User: A phenylalanine flanked by two aspartates stands out on one helix of this site. The target is a DUF4303 domain-containing protein from Oxalobacteraceae, and the binder is an 86-residue minibinder with three helices.

Target sequence: MVPGSSQAPPHYMNDFERFAYDEICTVLANVDTYADPDIYALSFHVFDIGDDPRYPVLQLGYNTLSQATASALSASNAEEAKWNFAFWLQNDLQFIGEPGTQGGLLLQAHLKASGIWYTDEEEDADFDQCMQTADRITAYFVEACVRIAQALHASGMIEQKFSKPIPIIVHELEYYDEIAVQTSRANPPGLTKEFENWIASM

Starting binder: SEELKEELIAKLKIFMKVEDELDALRAEIKRDKAEGVSEEVVAKKQELADGLHALYIAEFRVVDEYRIASGASPLSVKNLKRLLSK

Structure prediction before any mutation:
């Protein structure tokens, strides 16, 4: 149980999810909103180290309206400049889940305890079967990111830090319907409408 | 067919190369900003990154089409990337 979390009862969070939530709270508390007063969105960028789905990582970042405006001449339109991660600040606030880090150790322990793990030997013996497990690892990790984003909003810290609710985009580099759906689930109703509209227009 | 599977592998390699180039360019832009490189130079590189990202999305969709057509569809594009990265 995370002390001071009082807005809504948290759904069950395992050791990895609690660690990740606490790390993100700490990192966001240290964002300098005087230096960047026009932050409008946060990024939970998900990727796999070495294209190995056993090792997913969450990369935390944000963007500003100033950056979106500055990059608008390079983008195809203002919506792309605003919502396409390629145009964002790339400010890598934190990486969570990297192998060998505390987050990575907690994540790997959870995956193994949950029965959604496979060894190199198993992968060599039956790649297709291991990819079914890999898909379950990815589904778990994305859902964990969604739960963390929901908990951040529910705690009130997003609105307190940024003086308004701002969307948390849960995404990979490609943008398609599944990204819009998972991002919508991660945020209060209506908050991600502009992002969803941009994805639908592609 | 075997021809479609050969084409899938070729398309997947192109897609992964575009991805690597995009990642490298983004790292370069980040480094340039940290080193105080002029806004004009950074904007030009950002324009290239935008085009590369659009190509990345287009190449992903081509791979996805060939994945389905070739009968590899139980495996996702992500699974196929893992196969080629081992």
């Amino acid at each position: 149980m995370v002390p001071g979390s009082s807005q809504a009862p948290p759904h069950y969070m395992n050791d990895f999810e609690r660690f990740a939530y606490d790390e993100i709270c700490t990192v966001l508390a240290n964002v300098d909103t005087y230096a960047d007063p026009d932050i409008y969105a946060l990024s939970f960028h998900v990727f796999d180290i070495g294209d190995d789905p056993r090792y997913p990582v969450l990369q935390l970042g944000y963007n500003t309206l100033s950056q979106a405006t500055a990059s608008a001449l390079s983008a195809s339109n203002a919506e792309e400049a605003k919502w396409n991660f390629a145009f964002w600040l790339q400010n890598d606030l934190q990486f969570i889940g990297e192998p060998g880090t505390q987050g990575g150790l907690l994540l790997q322990a959870h995956l193994k305890a949950s029965g959604i793990w496979y060894t190199d030997e198993e992968e060599d013996a039956d790649f297709d079967q291991c990819m079914q497990t890999a898909d379950r690892i990815t589904a778990y990790f994305v859902e964990a990111c969604v739960r963390i984003a929901q908990a951040l909003h529910a705690s009130g810290m997003i609105e307190q830090k940024f003086s308004k609710p701002i969307p948390i985009i849960v995404h990979e580099l490609e943008y398609y319907d599944e990204i819009a759906v998972q991002t919508s689930r991660a945020n209060p109703p209506g908050l991600t409408k502009e992002f969803e509209n941009w994805i639908a227009s592609m | 067919s075997e021809e479609l599977k050969e084409e899938l592998i070729a398309k997947l390699k192109i897609f992964m190369k575009v991805e690597d180039e995009l990642d490298a360019l983004r790292a370069e832009i980040k480094r340039d900003k940290a080193e105080g490189v002029s806004e004009e130079v950074v904007a030009k590189k950002q324009e290239l990154a935008d085009g590369l990202h659009a190509l990345y999305i287009a190449e992903f969709r081509v791979v996805d089409e060939y994945r389905i057509a070739s009968g590899a569809s139980p495996l996702s594009v992500k699974n196929l990337k893992r196969l080629l990265s081992k």

How should I read the trials?

Reply: All the structures and binding outcomes here come from computation, and none is an experimental measurement. Each trial mutates the binder and is compared with the incumbent, the best design so far.

User: What does H53Q do?

Reply: His53, on binder helix 2, hydrogen-bonds to target Asn84 and rests against Ala86. The calculation has no real preference, so the starting design stays. Gln53 keeps the Ala86 contact without the hydrogen bond, which suggests that bond is dispensable here.

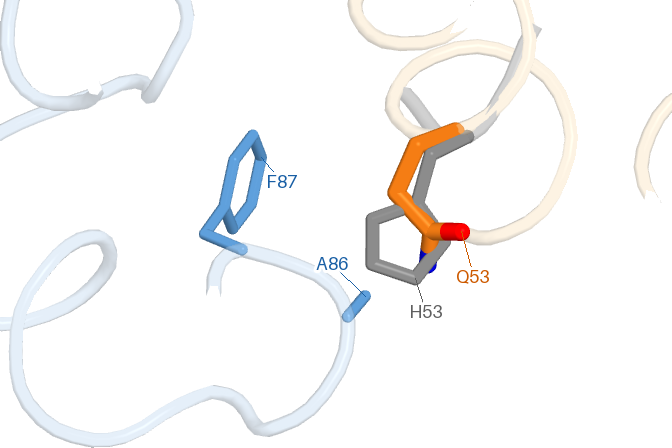
H53Q near target Ala86 and Phe87, with the old binder overlaid on the new pose, the old side chain gray, the new one orange and target residues blue. Throughout, dashed lines are the polar contacts of just the one model drawn; the text follows the consensus of the predictions, so the two can differ.

User: And D50E/N79R?

Reply: Asp50, on helix 2, lies against target Ser74 and Phe87. Asn79, on helix 3, touches target Met131 and hydrogen-bonds to Asp135. The pair comes out about even and is dropped. Glu50 keeps only Phe87, while Arg79 forms a salt bridge with Asp135 and hydrogen bonds to Thr138 and the Ala134 backbone. Binder Lys78 loses its bonds to target Asp48 and Thr138, so gains and losses may cancel.

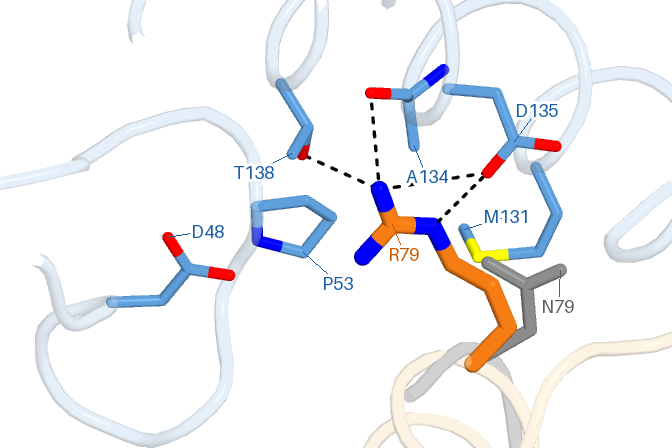
N79R among target Asp48, Pro53, Met131, Ala134, Asp135 and Thr138.

User: What about E47K/Y56W?

Reply: Both are on helix 2. Glu47 has no lasting partner, while Tyr56 lies against target Leu173 and Glu174 and hydrogen-bonds to the latter. This variant is disfavored by the calculation. Lys47 only grazes target Ser74, and Trp56 keeps the packing but not the hydrogen bond. Losing the tyrosine hydroxyl is a plausible cause, though the charge reversal could contribute.

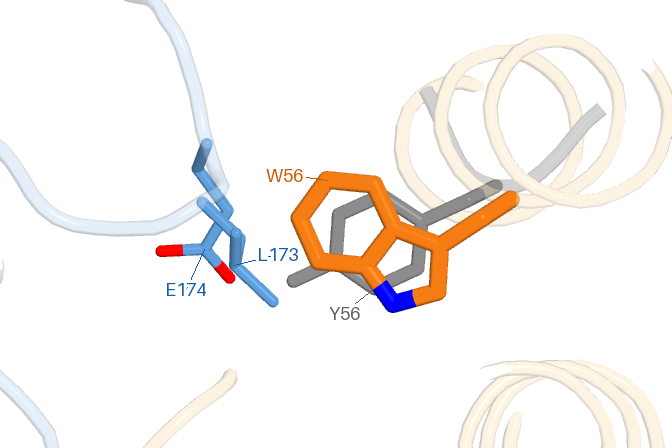
Y56W beside target Leu173 and Glu174.

User: How does K78R/L83F fare?

Reply: On helix 3, Lys78 pairs with target Asp48 and hydrogen-bonds to Thr138, and Leu83 touches target Phe127, that flanked phenylalanine. The result is a draw, leaving the incumbent in place. Arg78 bridges both Asp48 and Glu172 but merely touches Thr138, and Phe83 still meets Phe127. Each keeps its predecessor's chemical character, which probably explains the tolerance.

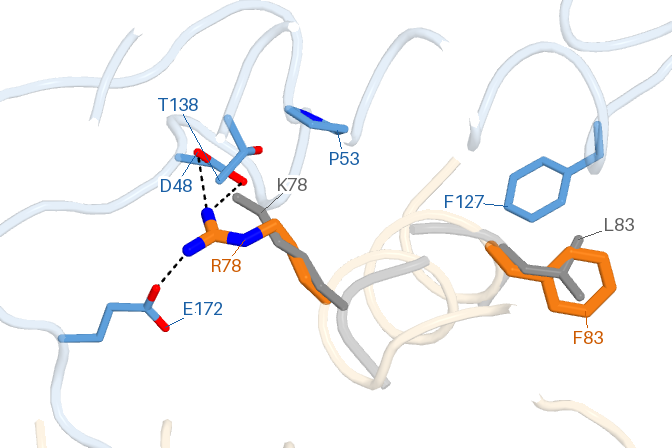
K78R/L83F with target Asp48, Pro53, Phe127, Thr138 and Glu172.

User: What happens with L75Q?

Reply: Leu75, in the loop before helix 3, sits on target Phe127, Asp128 and Met131. The calculation is indifferent, and leucine stays. Gln75 hydrogen-bonds to target Asp135 instead, and the binder shifts, bringing its Ile57 onto target Ala86 and Phe87. The new contacts may compensate for the lost hydrophobic packing.

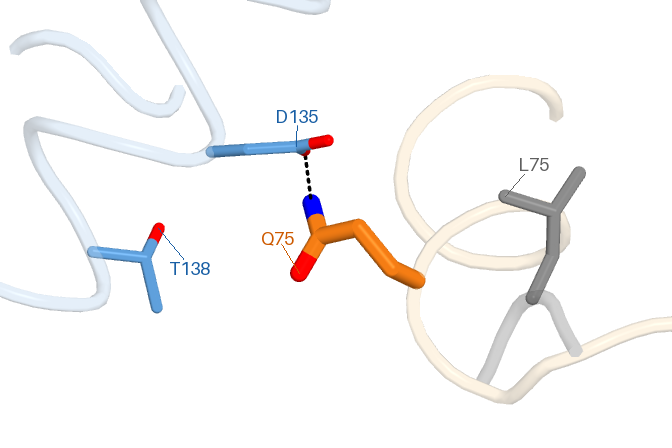
L75Q near target Asp135 and Thr138, with the old binder overlaid on the new pose.

User: And S85T?

Reply: Ser85, on helix 3, hydrogen-bonds to target Asp51. The mutation is neither favored nor disfavored, and is not kept. Thr85 touches Asp51 without bonding to it, so that bond appears to add little.

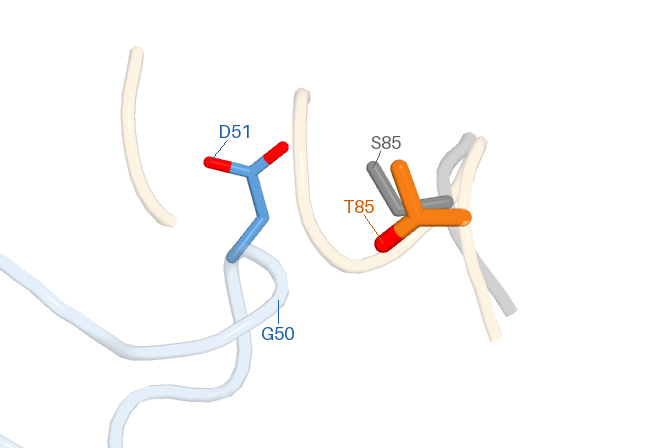
S85T beside target Gly50 and Asp51.

User: What does E19Q/D50G do?

Reply: Glu19, on helix 1, sits close to the like-charged target Asp51, and Asp50 lies against target Ser74 and Phe87. The pair is strongly favored by the calculation and becomes the incumbent. Gln19 hydrogen-bonds to Asp51, while Gly50 only brushes Ala86 and Phe87. Binder Arg26 and Lys33 gain hydrogen bonds to target Gln90 and the Leu89 backbone. Relieving repulsion and making room for helix 2 could both help, but the trial cannot divide the credit.

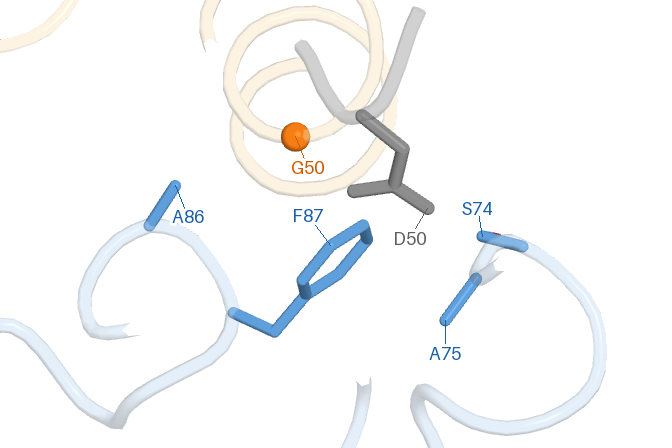
D50G facing target Ser74, Ala75, Ala86 and Phe87.

User: What about F60P?

Reply: Phe60, on helix 2, lies against target Glu174 and Tyr176. The calculation disfavors the swap. Pro60 touches target Tyr175 instead, the pose moves, and binder Gln19, Lys30 and Lys33 lose polar bonds. Proline removes the aromatic ring and lacks the backbone NH a helix needs, and either loss could be responsible.

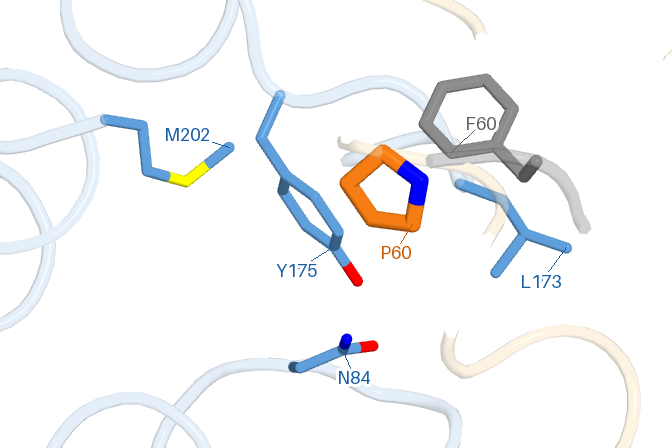
F60P with target Asn84, Leu173, Tyr175 and Met202, the old binder overlaid on the new pose.

User: How about A49S?

Reply: Ala49, on helix 2, makes only glancing contact with target Ala86. The calculation sees a tie, so alanine remains. Ser49 is just as marginal, and its hydroxyl seems to find no partner on the target.

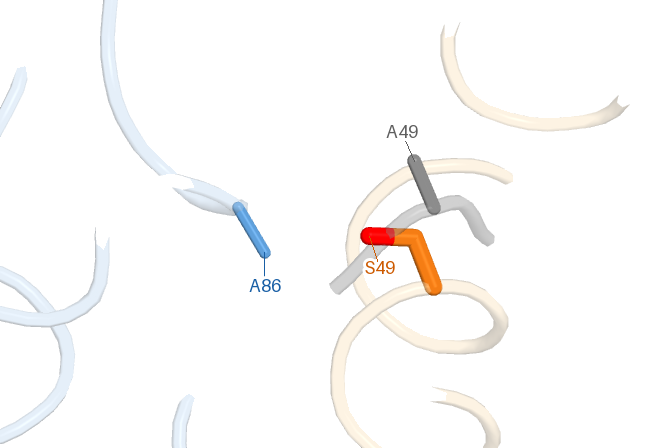
A49S next to target Ala86.

User: And N79F?

Reply: Asn79 still touches target Met131 and hydrogen-bonds to Asp135. Phenylalanine here is heavily disfavored by the calculation. It contacts target Pro53, Met131, Ala134 and Asp135 but cannot hydrogen-bond, and binder Leu75 loses Met131. Since arginine was tolerated alongside D50E, the likely problem is a nonpolar ring against the Asp135 carboxylate, more than size alone.

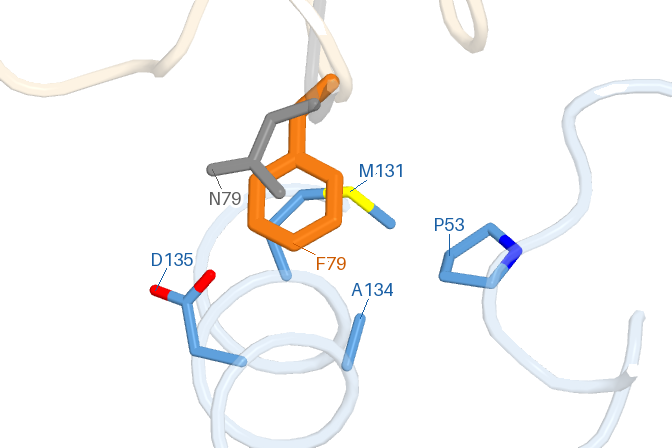
N79F against target Pro53, Met131, Ala134 and Asp135.

User: What does I29V do?

Reply: Ile29, on helix 1, has no persistent contact with the target. The calculation favors valine, which joins E19Q/D50G in the incumbent. Val29 just skims target Gln90, and binder Ile57 loses its contact with target Tyr175. These contacts do not explain the gain.

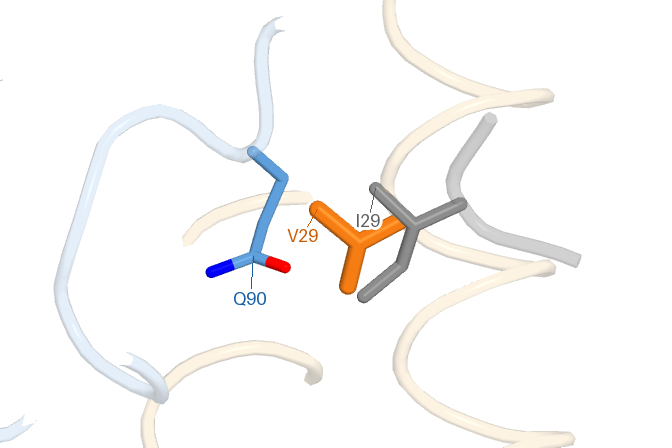
I29V near target Gln90.

User: How does Q46S/Y56I turn out?

Reply: Gln46, on helix 2, hydrogen-bonds to target Gln67 and the Trp88 backbone, and Tyr56 holds target Leu173 and Glu174. Together the mutations are disfavored. Ser46 loses both partners, presumably being too short, and Ile56 keeps only Leu173. Either could be at fault, though both variants that replace Tyr56 lose its bond to Glu174 and fare worse.

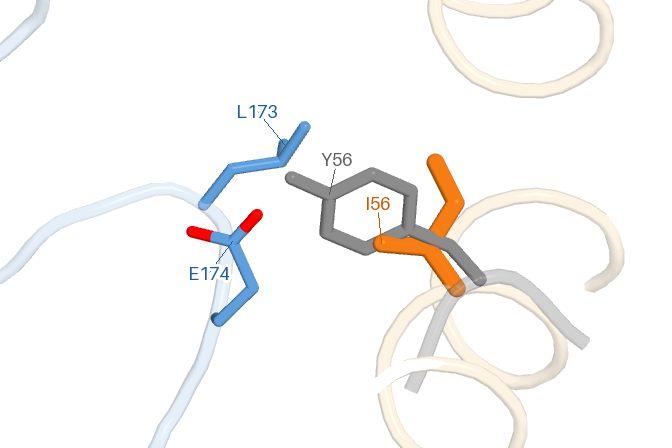
Y56I beside target Leu173 and Glu174.

User: What about R26P?

Reply: Arg26, on helix 1, leans on target Phe85 and hydrogen-bonds to Gln90. The calculation disfavors proline by a wide margin. Pro26 has no steady partner, the binder shifts, and its Gln19 and Lys30 let go of target Asp51 and Asp92. A distorted helix probably compounds the loss of arginine's contacts.

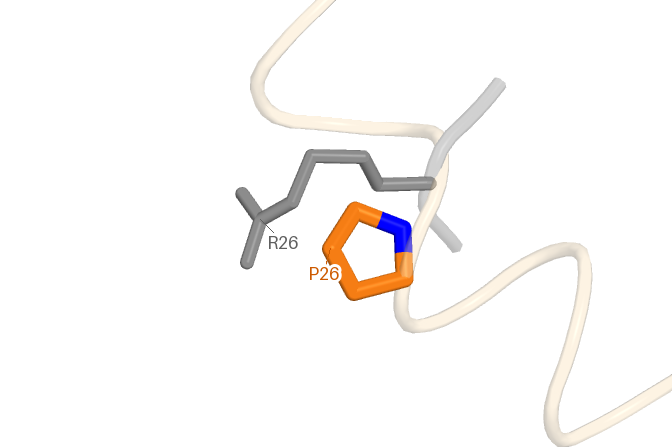
R26P with the old binder overlaid on the new pose and no target residue near enough to draw.

User: And Q19M?

Reply: Gln19 hydrogen-bonds to target Asp51. Methionine is disfavored by the calculation. It only grazes target Leu173, and binder Lys81 loses its packing against Asp51. Both residues are uncharged, so the position seems to benefit from a hydrogen-bond donor, beyond simply avoiding a negative charge.

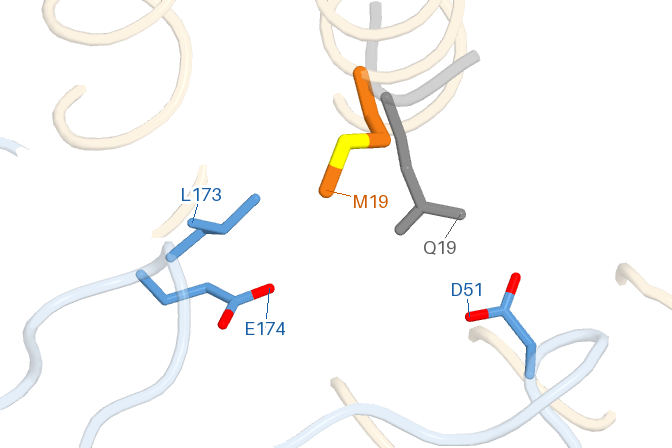
Q19M with target Asp51, Leu173 and Glu174.

User: What happens with K33Y?

Reply: Lys33, on helix 1, hydrogen-bonds to the backbone of target Leu89. This mutation is sharply disfavored. The variant has no reliably predicted placement, so its contacts cannot be read. A rigid ring may be unable to stand in for lysine's flexible reach, but that is conjecture.

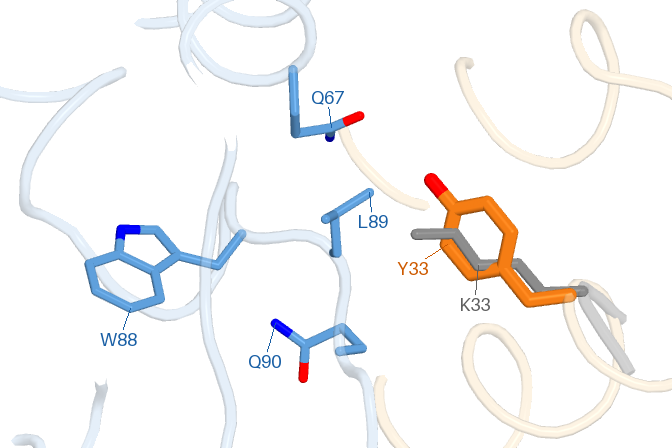
K33Y overlaid on the earlier design's pose, near target Gln67, Trp88, Leu89 and Gln90.

User: What does H53Q do in the current incumbent?

Reply: His53 now touches target Asn84, Ala86, Leu173 and Tyr175, hydrogen-bonding to Asn84 and the Leu173 backbone. Here the calculation favors glutamine, and it is carried forward. Gln53 keeps the Leu173 bond and packs against Asn84, Ala86 and Leu173. The binder's Gly50 backbone now bonds to Asn84, its Gln46 bonds to the Ala86 backbone, and its Ile57 regains Tyr175. The same mutation was neutral at the start, so its value depends on the intervening changes, perhaps the room left by Gly50.

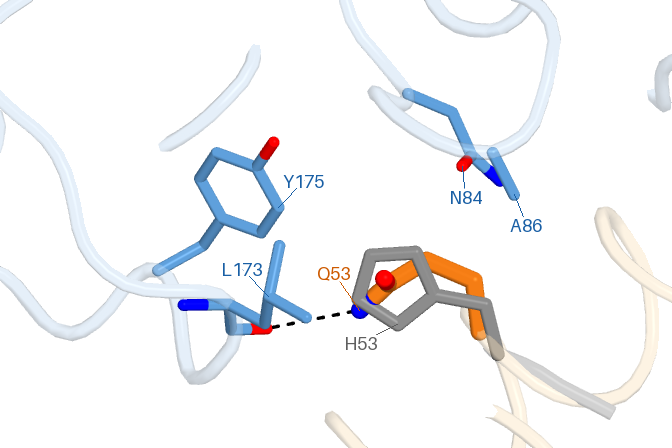
H53Q among target Asn84, Ala86, Leu173 and Tyr175.

User: And K30F?

Reply: Lys30, on helix 1, lies against target Asp92 and forms a salt bridge with it. Phenylalanine is strongly disfavored by the calculation. It touches target Gln90 and Asp92 without pairing the charge, and binder Gly50, Gln53 and Arg61 lose hydrogen bonds. Covering a carboxylate with a nonpolar ring is probably costly, as at position 79.

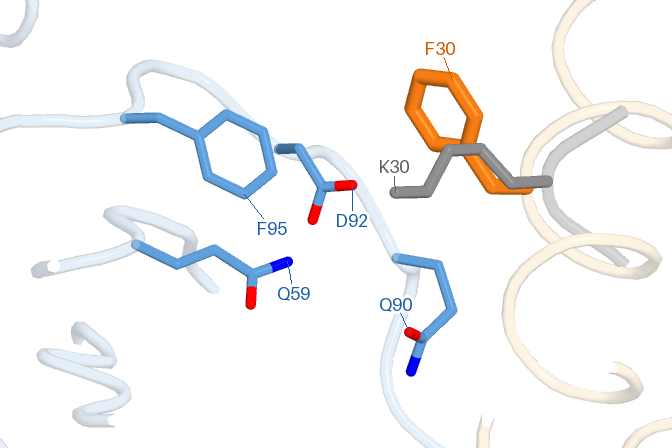
K30F with target Gln59, Gln90, Asp92 and Phe95.

User: Which design is best overall?

Reply: The one carrying E19Q/I29V/D50G/H53Q. It is strongly favored over the start, and its interface is predicted with confidence.

Final binder: SEELKEELIAKLKIFMKVQDELDALRAEVKRDKAEGVSEEVVAKKQELAGGLQALYIAEFRVVDEYRIASGASPLSVKNLKRLLSK

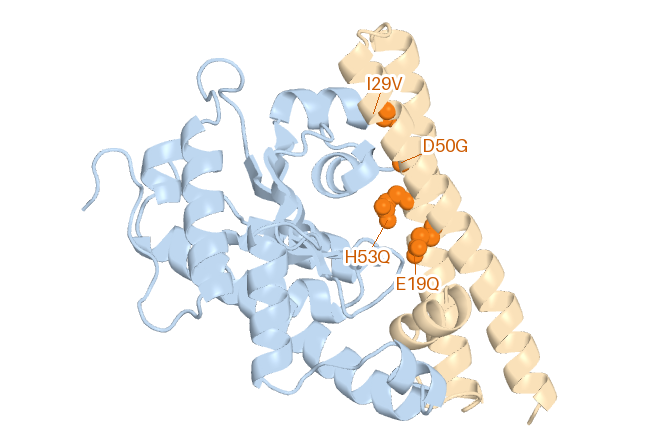
The whole final complex, with the target pale blue, the binder pale orange and side chains that differ from the start as orange spheres.

User: So what does this target want from a binder?

Reply: The predictions favor polar or positive partners for its many acidic residues. On binder helix 1, that means Gln19 for target Asp51 and Lys30 for Asp92, with long hydrogen-bond donors at 26 and 33 reaching target Gln90 and Leu89. Valine is preferred to isoleucine at 29, for unclear reasons.

On helix 2, they favor glycine at 50, tested only together with Gln19, and glutamine at 53 in that setting. Binder Gln46 supplies hydrogen bonds, while Tyr56 and Phe60 cover the target loop from Leu173 to Tyr176.

On helix 3, position 79 needs a donor for target Asp135. Binder Lys78, Lys81, Arg82 and the terminal Lys86 form predicted salt bridges, though only 78 was varied. Leu75 and Leu83 cover target Phe127 but tolerated the substitutions tried.

The predictions argue against aromatic rings at 30, 33 and 79, proline within the binding helices, and methionine at 19. They also suggest keeping negative charge away from target Asp51 and preserving the hydroxyl of binder Tyr56.